A binding site that mixes exposed hydrophobic side chains with lysines poses a double problem: the binder must cover the nonpolar surface while leaving the charged groups either water or a polar partner. The site considered here, on the retrovirus-related Pol polyprotein from transposon TNT 1-94 of Linum trigynum, was of this kind and was largely helical. The binder was a nanobody of 114 residues.

The target sequence, possibly a single domain of the polyprotein, was: MSEGSSFAQVCIPKFDGDFDHWSLLMENLLRSKEYWGVVSDGFKEPGEGEELTDAKSKRLEELKLKDLKAKNYLFSSIDKVILKTITKKRTAKELWDSMRVKYQGSARVQKAQLQDLRRILNSLR

The starting nanobody was: QVQLQESGGGLVQAGGSLRLSCAASGSTFEPILMGWYRQAPGKQREFVAISIQEDTVLAGSVKGRFTISRDNAKNTVYLQMNSLEPEDTAVYYCNVDVQGKEYWGQGTQVTVSA

The two are predicted to dock like this:
């Protein structure tokens, strides 16, 4: 492991209205911390009344922890005023998708639709 | 430079309770992530509880016994530990993130006797 890195400050991109630039830098940051998966794909929560095996319960806890840590970086990158205008932000994926829909325009809607399709396919299992 | 002041540790019998607190000072920015980790002798540091605003995650081993809360006006996070067990014995570390920089407390010892 590189020396002096355990508490190094992370340079968090600040959202300034340019979603394309911000999202590129933010994705790179989230990948470097291994949080991108939970942001891009989300995670499956159990259905009402569904019991989980111990292994699945542990996995869910790991994903929830990653989700909160990813939200830390996302919340730090976005002004409080802007965050207050976003209602769907309970998970990191919800916040990310809400930012994309609100600030990206029609060309990026195709990317959001592909990610939604992936989510739908996963939920049909 | 952010400084963390931890308090509330000590020796307690099994079944007892302790409340840890950690106040962050020295920053003009509000901490977003605040939480607790612990390290038992001979083991790796493990997360106990983490909070961002109203959202929290607790480790499975402490669910139902520990509660995390915060007072954002004081930049202070609390860990209420109930029904303590000997395996909860560890040094507990406050962890705070301010604008992408992590800060760690010096640790407070919690010892739970049988």
């Amino acid at each position: 492991m590189s020396e002096g890195s355990s508490f190094a400050q992370v340079c968090i991109p600040k959202f300034d209205g340019d979603f394309d630039h911000w999202s590129l830098l933010m994705e790179n940051l989230l990948r470097s911390k291994e949080y991108w998966g939970v942001v891009s794909d989300g995670f499956k929560e159990p259905g009402e009344g569904e019991e989980l095996t111990d292994a699945k319960s542990k996995r869910l806890e790991e994903l929830k922890l990653k989700d909160l840590k990813a939200k830390n970086y996302l919340f730090s990158s976005i002004d409080k005023v802007i965050l207050k205008t976003i209602t769907k932000k309970r998970t990191a994926k919800e916040l990310w998708d809400s930012m994309r829909v609100k600030y990206q325009g029609s060309a990026r809607v195709q990317k959001a639709q592909l990610q939604d399709l992936r989510r739908i396919l996963n939920s049909l299992r | 430079q952010v400084q963390l002041q931890e308090s509330g540790g000590g020796l307690v019998q099994a079944g007892g309770s302790l409340r840890l607190s950690c106040a962050a000072s020295g920053s003009t920015f509000e901490p977003i992530l605040m939480g607790w980790y612990r390290q038992a002798p001979g083991k790796q540091r493990e997360f106990v509880a983490i909070s961002i605003q109203e959202d929290t995650v607790l480790a499975g081993s402490v669910k139902g016994r520990f509660t995390i809360s915060r007072d954002n006006a004081k930049n202070t996070v609390y860990l209420q530990m109930n029904s303590l067990e000997p395996e909860d014995t560890a040094v507990y570390y406050c962890n705070v993130d301010v604008q992408g920089k992590e800060y760690w407390g010096q640790g407070t010892q919690v010892t739970v006797s049988a």

All structures and binding effects described here were computed, and none was measured in an experiment. Residues are numbered sequentially along each chain, without an antibody numbering scheme.

At the start, the nanobody's CDR2 lay across target K64, L65, L68, K71, N72 and F75, while CDR1 reached target K69, N72, F75, S76 and K80. CDR3 met target N72 and the stretch from Q9 to K14, and framework residues touched target E61, L65 and K69. Each step introduced mutations into the template, meaning the best design up to that point.

The first step combined I32L in CDR1 with G100S in CDR3. Binder I32 had rested against target F75 and S76, and G100 had formed a backbone-to-backbone hydrogen bond with target V10. Predicted binding was essentially unchanged, and the template was kept. The nanobody shifted: L32 only grazed the target, while S100 lay against target I12 and Y73 and made a backbone hydrogen bond to K33. Binder D97 gained a hydrogen bond to target Y73, but E30 lost its salt bridge to target K80, so gains and losses may have cancelled.

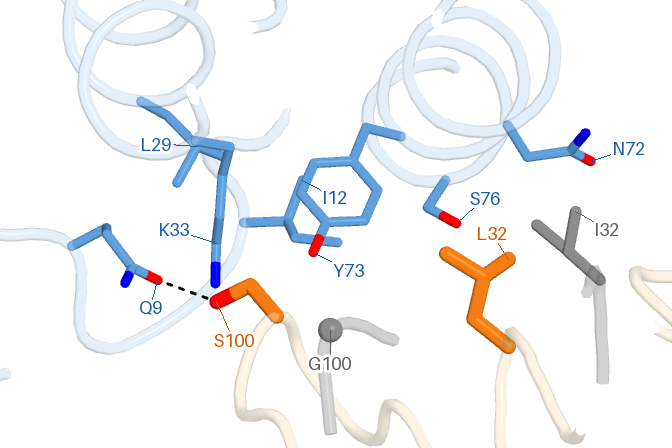
G100S and I32L near target I12, K33, Y73 and S76, with old side chains in gray, new ones in orange and target residues in blue. Here and below, any dashes link polar atoms that lie close in one sampled model; the text follows the consensus of the predictions, so the two can differ.

I32N and G100L altered the same positions, again affecting the contacts with target F75, S76 and V10. Computed binding went down. N32 hydrogen-bonded to target S76, and L100 spread over target I12, N72, Y73 and S76. However, binder Q99 and K101 lost their contacts with target K14 and Q9, suggesting that the leucine was accommodated at its neighbors' expense.

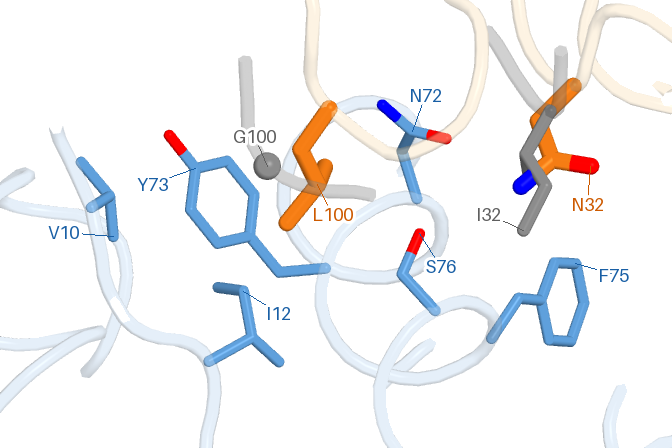
G100L and I32N with target I12, N72, Y73 and S76.

Next, G100S was paired with V57A in CDR2, where the valine had touched target K64 and L68; the glycine was the backbone partner of target V10. The predicted effect was negative. S100 met target I12 and Y73, whereas A57 scarcely reached target L68. Since G100S had been tolerated alongside I32L, the lost hydrophobic contact at position 57 was a plausible cause.

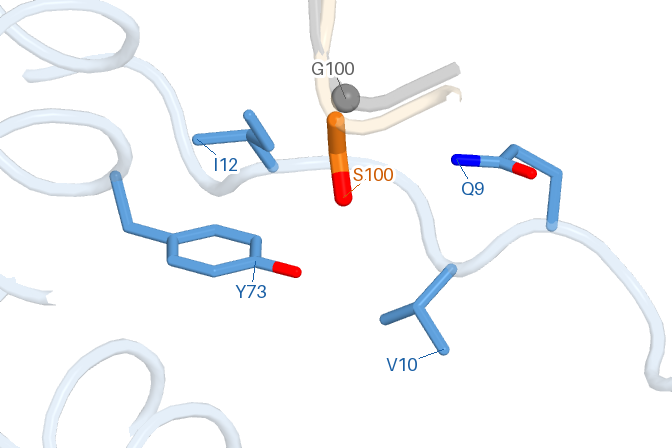
G100S beside target Q9, V10, I12 and Y73.

I32M replaced the isoleucine lying on target F75 and S76, and E102Y replaced a CDR3 glutamate with no stable target contact. Predicted binding was much weaker. The variant could not be placed reliably on the target, so there were no contacts to explain the loss.

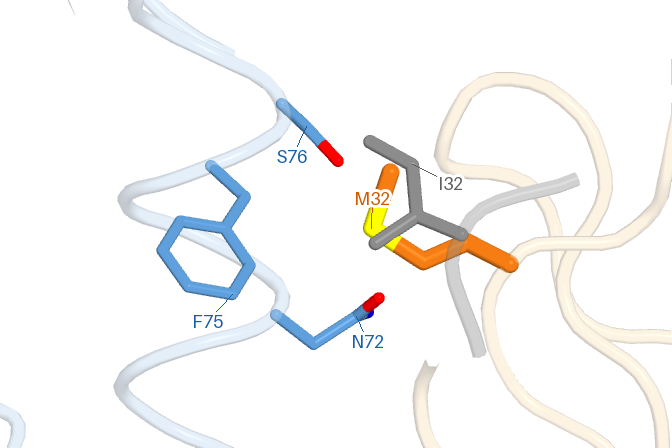
I32M with target N72, F75 and S76.

The fifth step made D97E and G100A, both in CDR3. The aspartate had hydrogen-bonded to target N72, and the glycine to target V10. Predicted binding was reduced. Both new residues settled against target Y73 without those hydrogen bonds, and the salt bridge from binder E30 to target K80 disappeared. Hydrogen bonds depend closely on geometry, and one extra carbon at each position may have been enough to disturb them.

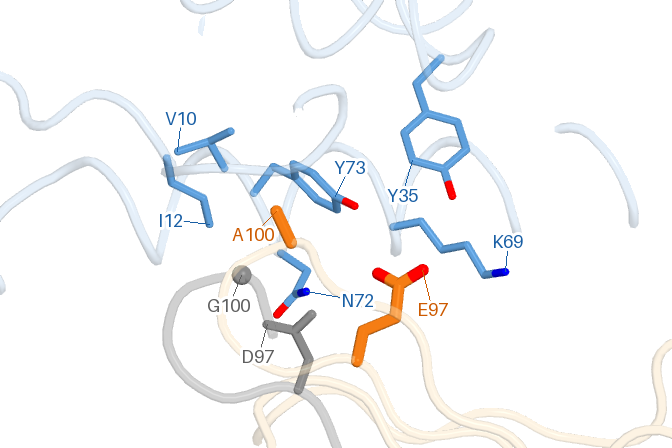
G100A and D97E near target V10, N72 and Y73.

G100S was then combined with E102K, changing the glycine bonded to target V10 and reversing the charge of a residue without a steady partner. Computed binding fell sharply, and no dependable bound arrangement emerged. An added positive charge might be unwelcome near this lysine-rich surface, although the earlier loss with an uncharged tyrosine suggested that removing the glutamate could also matter.

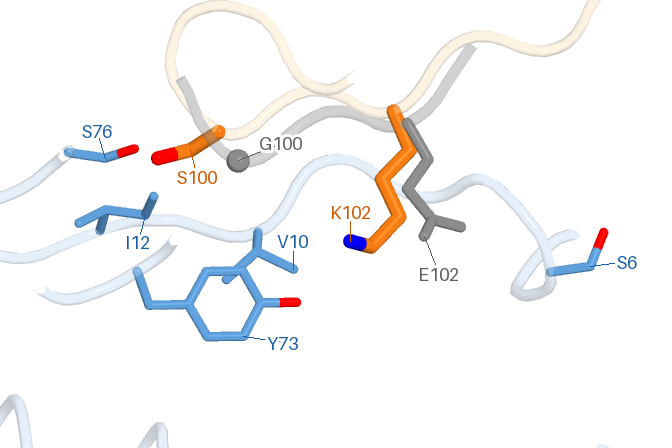
G100S and E102K, laid onto the template's pose, near target V10, I12 and Y73.

I50Y enlarged a CDR2 residue that had leaned on target L65, while E102D shortened the glutamate that lacked a lasting contact. The predicted effect was strongly negative. Y50 touched target L65, L68 and K69 and hydrogen-bonded to that lysine, which also formed a salt bridge with binder D102. Framework Y37, however, lost its own hydrogen bond to target K69. The new partners may have crowded the lysine out of a more favorable arrangement.

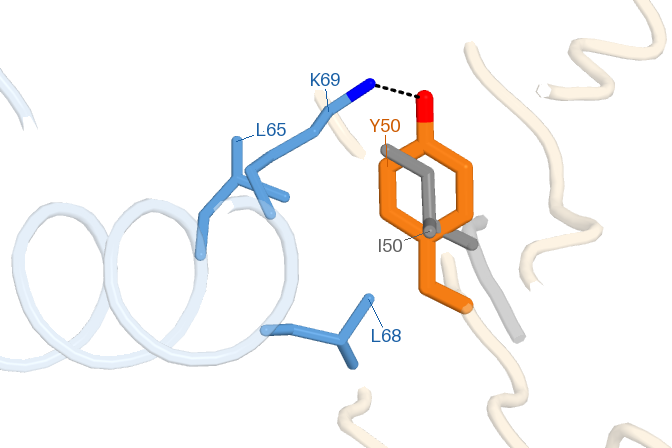
I50Y against target L65, L68 and K69.

In the eighth step, Q53L and Q99E replaced glutamines that had, respectively, touched target F75 and hydrogen-bonded to target K14. Predicted binding was weaker. L53 still lay on target F75, and E99 formed a salt bridge with target K14. These apparently suitable contacts did not explain the result.

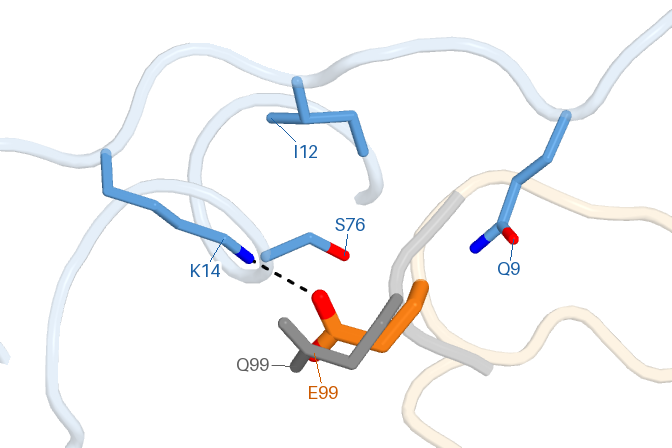
Q99E with target Q9, I12, K14 and S76.

L33G removed the CDR1 side chain that had nestled against target K69 and N72, and E102F put a ring in place of the unpartnered glutamate. Predicted binding was greatly reduced, with no trustworthy model of the complex. Glycine would take away packing surface and loosen the loop, but its effect could not be separated from that of E102F.

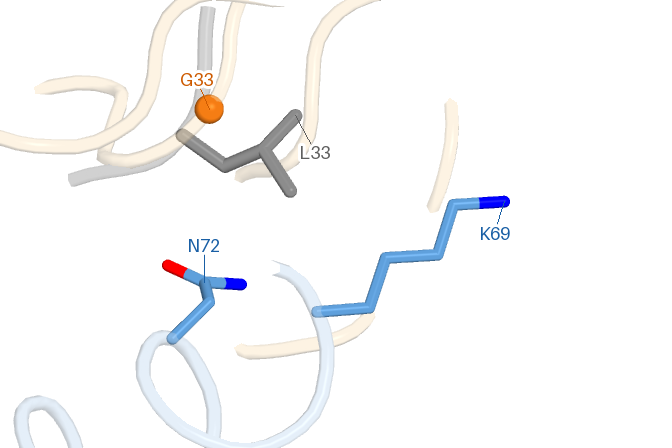
L33G beside target K69 and N72.

The tenth step introduced I52W and A59M in CDR2. The isoleucine had sat among target L68, K71, N72 and F75, and the alanine had only brushed target E61. Predicted binding was improved, and this variant became the template. W52 kept the same neighbors and added a hydrogen bond to target N72, whereas M59 remained marginal. The indole, a broad nonpolar surface bearing an NH donor, probably suited this mixed patch. The gain came even though binder E30 and I32 lost their contacts with target K80, F75 and S76.

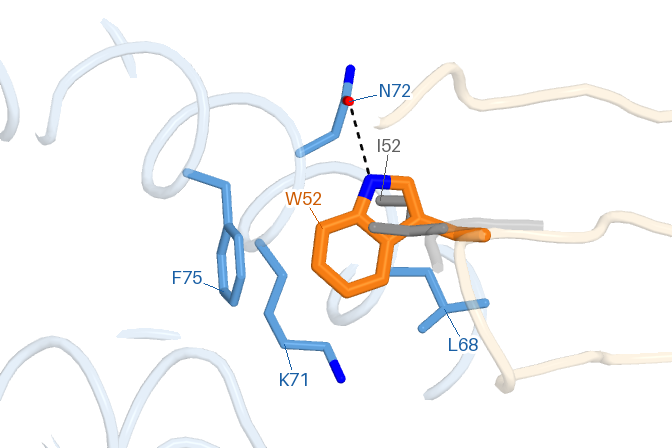
I52W among target L68, K71, N72 and F75.

On this template, I50L changed the residue touching target L65, and Q99Y changed one that now only skimmed target V10, I12, K14 and S76. Computed binding went down. L50 reached target K69 as well as L65, and Y99 rested on target S76. Like the earlier tyrosine at position 50, the leucine may have encroached on the lysine, though Q99Y could equally have contributed.

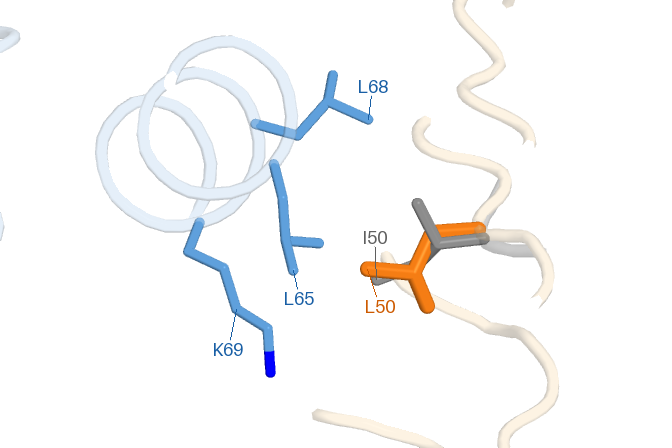
I50L with target L65, L68 and K69.

L33F and D97E enlarged, respectively, the leucine against target K69 and N72 and the aspartate hydrogen-bonded to target N72. The result was a large drop in predicted binding. No reliable placement was found, and one possible reading was that the space around this asparagine could not take both larger groups.

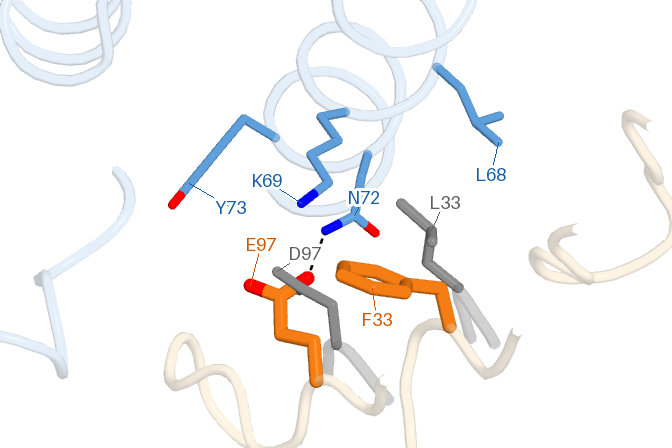
L33F and D97E near target L68, K69, N72 and Y73.

L33N made the residue on target K69 and N72 polar, and was accompanied by L58F at a CDR2 position in faint contact with target E61. Predicted binding was far weaker, and the bound geometry was uncertain. Asparagine is close to leucine in shape, so the loss hinted that nonpolar character mattered at position 33, although L58F was not tested alone.

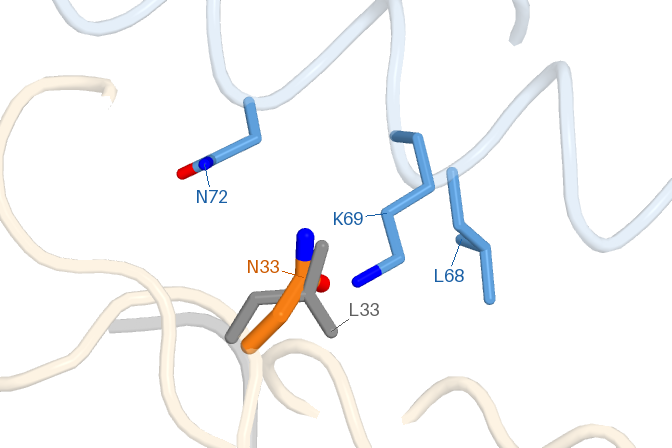
L33N with target L68, K69 and N72.

The fourteenth step joined L33N to W52Y, exchanging both the leucine on target K69 and N72 and the tryptophan spanning target L68, K71, N72 and F75. Computed binding dropped steeply, again without a credible complex. Because L33N was shared with the preceding step, it was the likelier cause, and little could be inferred about tyrosine at position 52.

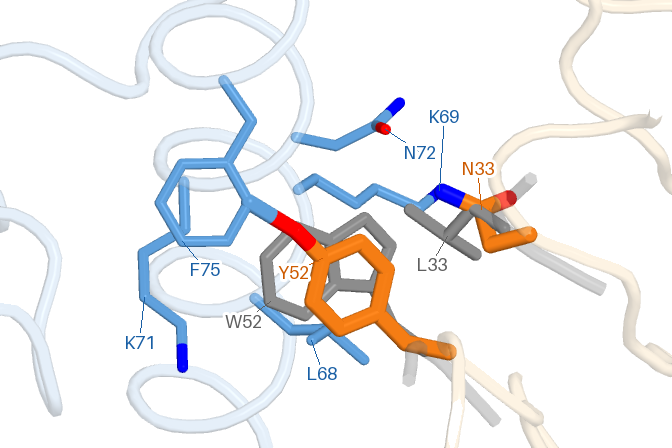
W52Y and L33N among target L68, K69, K71, N72 and F75.

M59A restored the original alanine where methionine had grazed target E61, and D97N removed the charge from a hydrogen-bond partner of target N72. Predicted binding stayed about level, so the template was retained. N97 preserved the hydrogen bond and A59 remained peripheral, although a salt bridge that binder E102 made with target K69 in this template was lost. Position 97 thus seemed to need shape and hydrogen bonding more than charge. The apparent dispensability of the methionine also pointed to W52 as the source of the earlier gain.

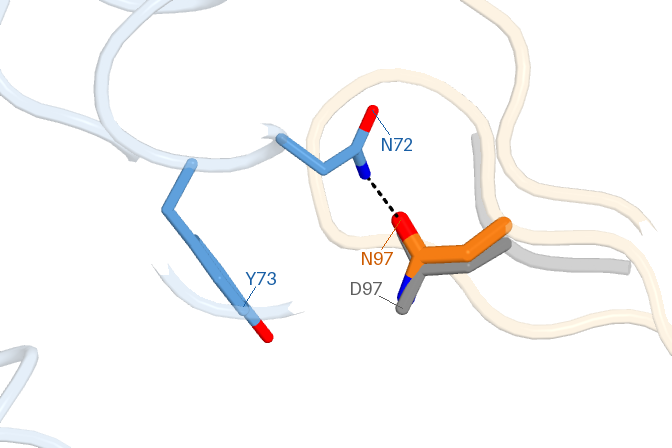
D97N beside target N72 and Y73.

V57L lengthened the side chain lying on target K64 and L68, while K101N replaced a CDR3 lysine that by now hardly met target Q9. Computed binding went up, and both mutations entered the template. L57 lay against target K64 and L65, and N101 contacted target Q9 and hydrogen-bonded to the backbone of V10. The salt bridge between binder E102 and target K69 was lost. Fuller coverage of the helix, the new hydrogen bond or the removal of a positive charge could each have helped.

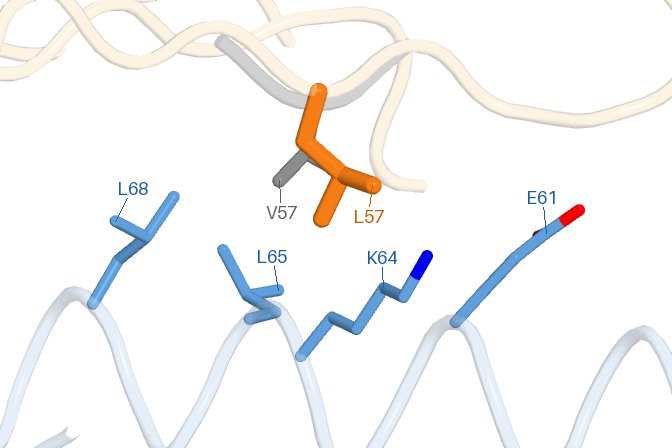
V57L with target E61, K64, L65 and L68.

I50A and M59A trimmed the isoleucine resting on target L65 and the methionine at the edge of target E61. Predicted binding was stronger, and the pair was carried forward. Neither alanine made more than light contact, but binder F47 now reached target E61, and binder L57 extended onto target L68. A small residue at position 50 probably let its neighbors settle closer to the helix, consistent with the losses seen with tyrosine and leucine there. M59A had earlier been part of a neutral step, making it the less likely contributor.

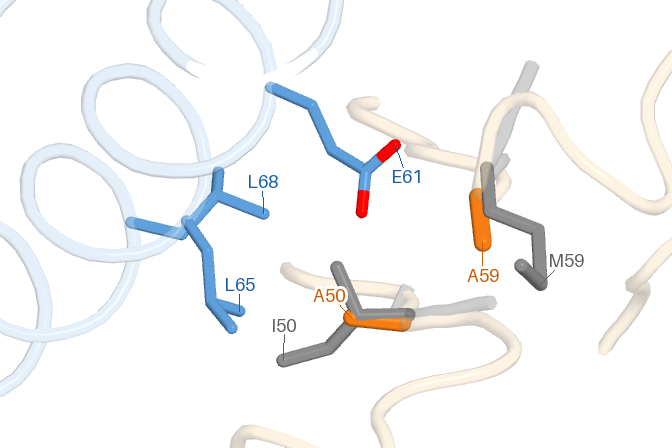
I50A and M59A near target E61, L65 and L68.

L33I moved the branch point of the side chain against target K69 and N72, and D97Y placed a ring where aspartate had hydrogen-bonded to target N72. The predicted effect was negative and large. I33 touched target L68 and N72, while Y97 lay on target K69 and N72 without the former hydrogen bonding. Binder W52 lost its hold on target N72, and binder D55 its salt bridge to target K71, suggesting that the disturbance had spread into CDR2.

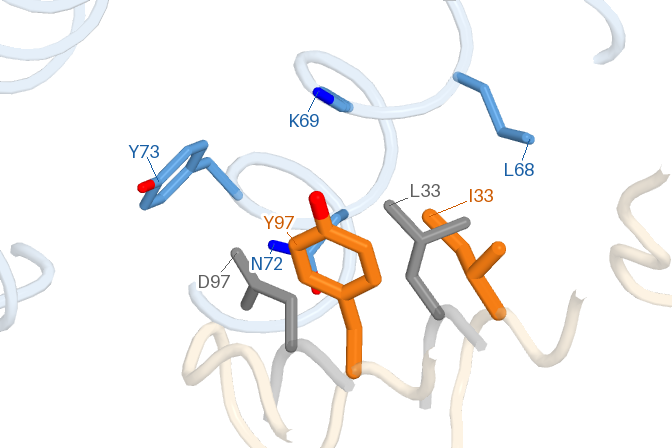
L33I and D97Y with target L68, K69, N72 and Y73.

The best design was therefore the one from the seventeenth step, carrying I50A, I52W, V57L and K101N, with position 59 returned to alanine. Its predicted binding was far stronger than that of the starting nanobody, and its interface was modelled with confidence.

Its sequence was: QVQLQESGGGLVQAGGSLRLSCAASGSTFEPILMGWYRQAPGKQREFVAASWQEDTLLAGSVKGRFTISRDNAKNTVYLQMNSLEPEDTAVYYCNVDVQGNEYWGQGTQVTVSA

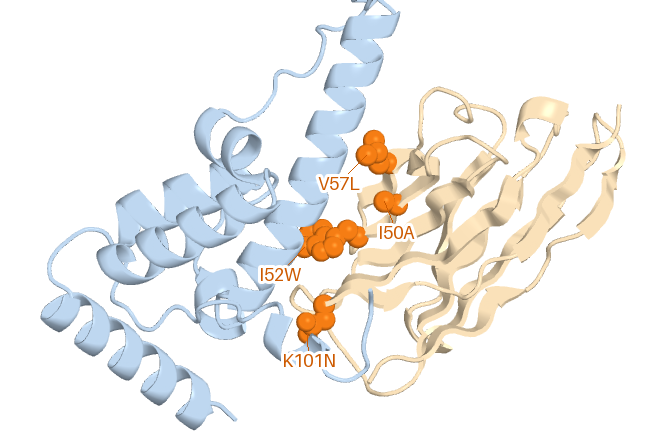
The final complex, with the target in pale blue, the nanobody in pale orange and the side chains of I50A, I52W, V57L and K101N as orange spheres.

Overall, the predictions favored a binder that covered the target's helical face from E61 to F75 and supplied hydrogen bonds to target N72. Around that asparagine, they preferred tryptophan at binder position 52, leucine at 33 and a short polar residue, aspartate or asparagine, at 97. Further along, binder L57 and F47 covered the region around target L65, apparently helped by a small residue at 50, while binder P31 met target F75. The target's charged groups were served by binder D55 at K71, Y37 at K69 and the G60 backbone at E61. Asparagine at binder position 101 was favored together with L57, although it was not among the main contacts of the final model.

The predictions argued against replacing binder L33, enlarging positions 50 or 97, or shortening position 57. Every variant altered at binder E102 also fared much worse, and none altered at I32 or G100 brought a gain. Since the mutations came in pairs, these preferences remained inferences, but they suggested that additional contacts were of little value when they displaced the existing hydrogen bonds to target K69 and N72.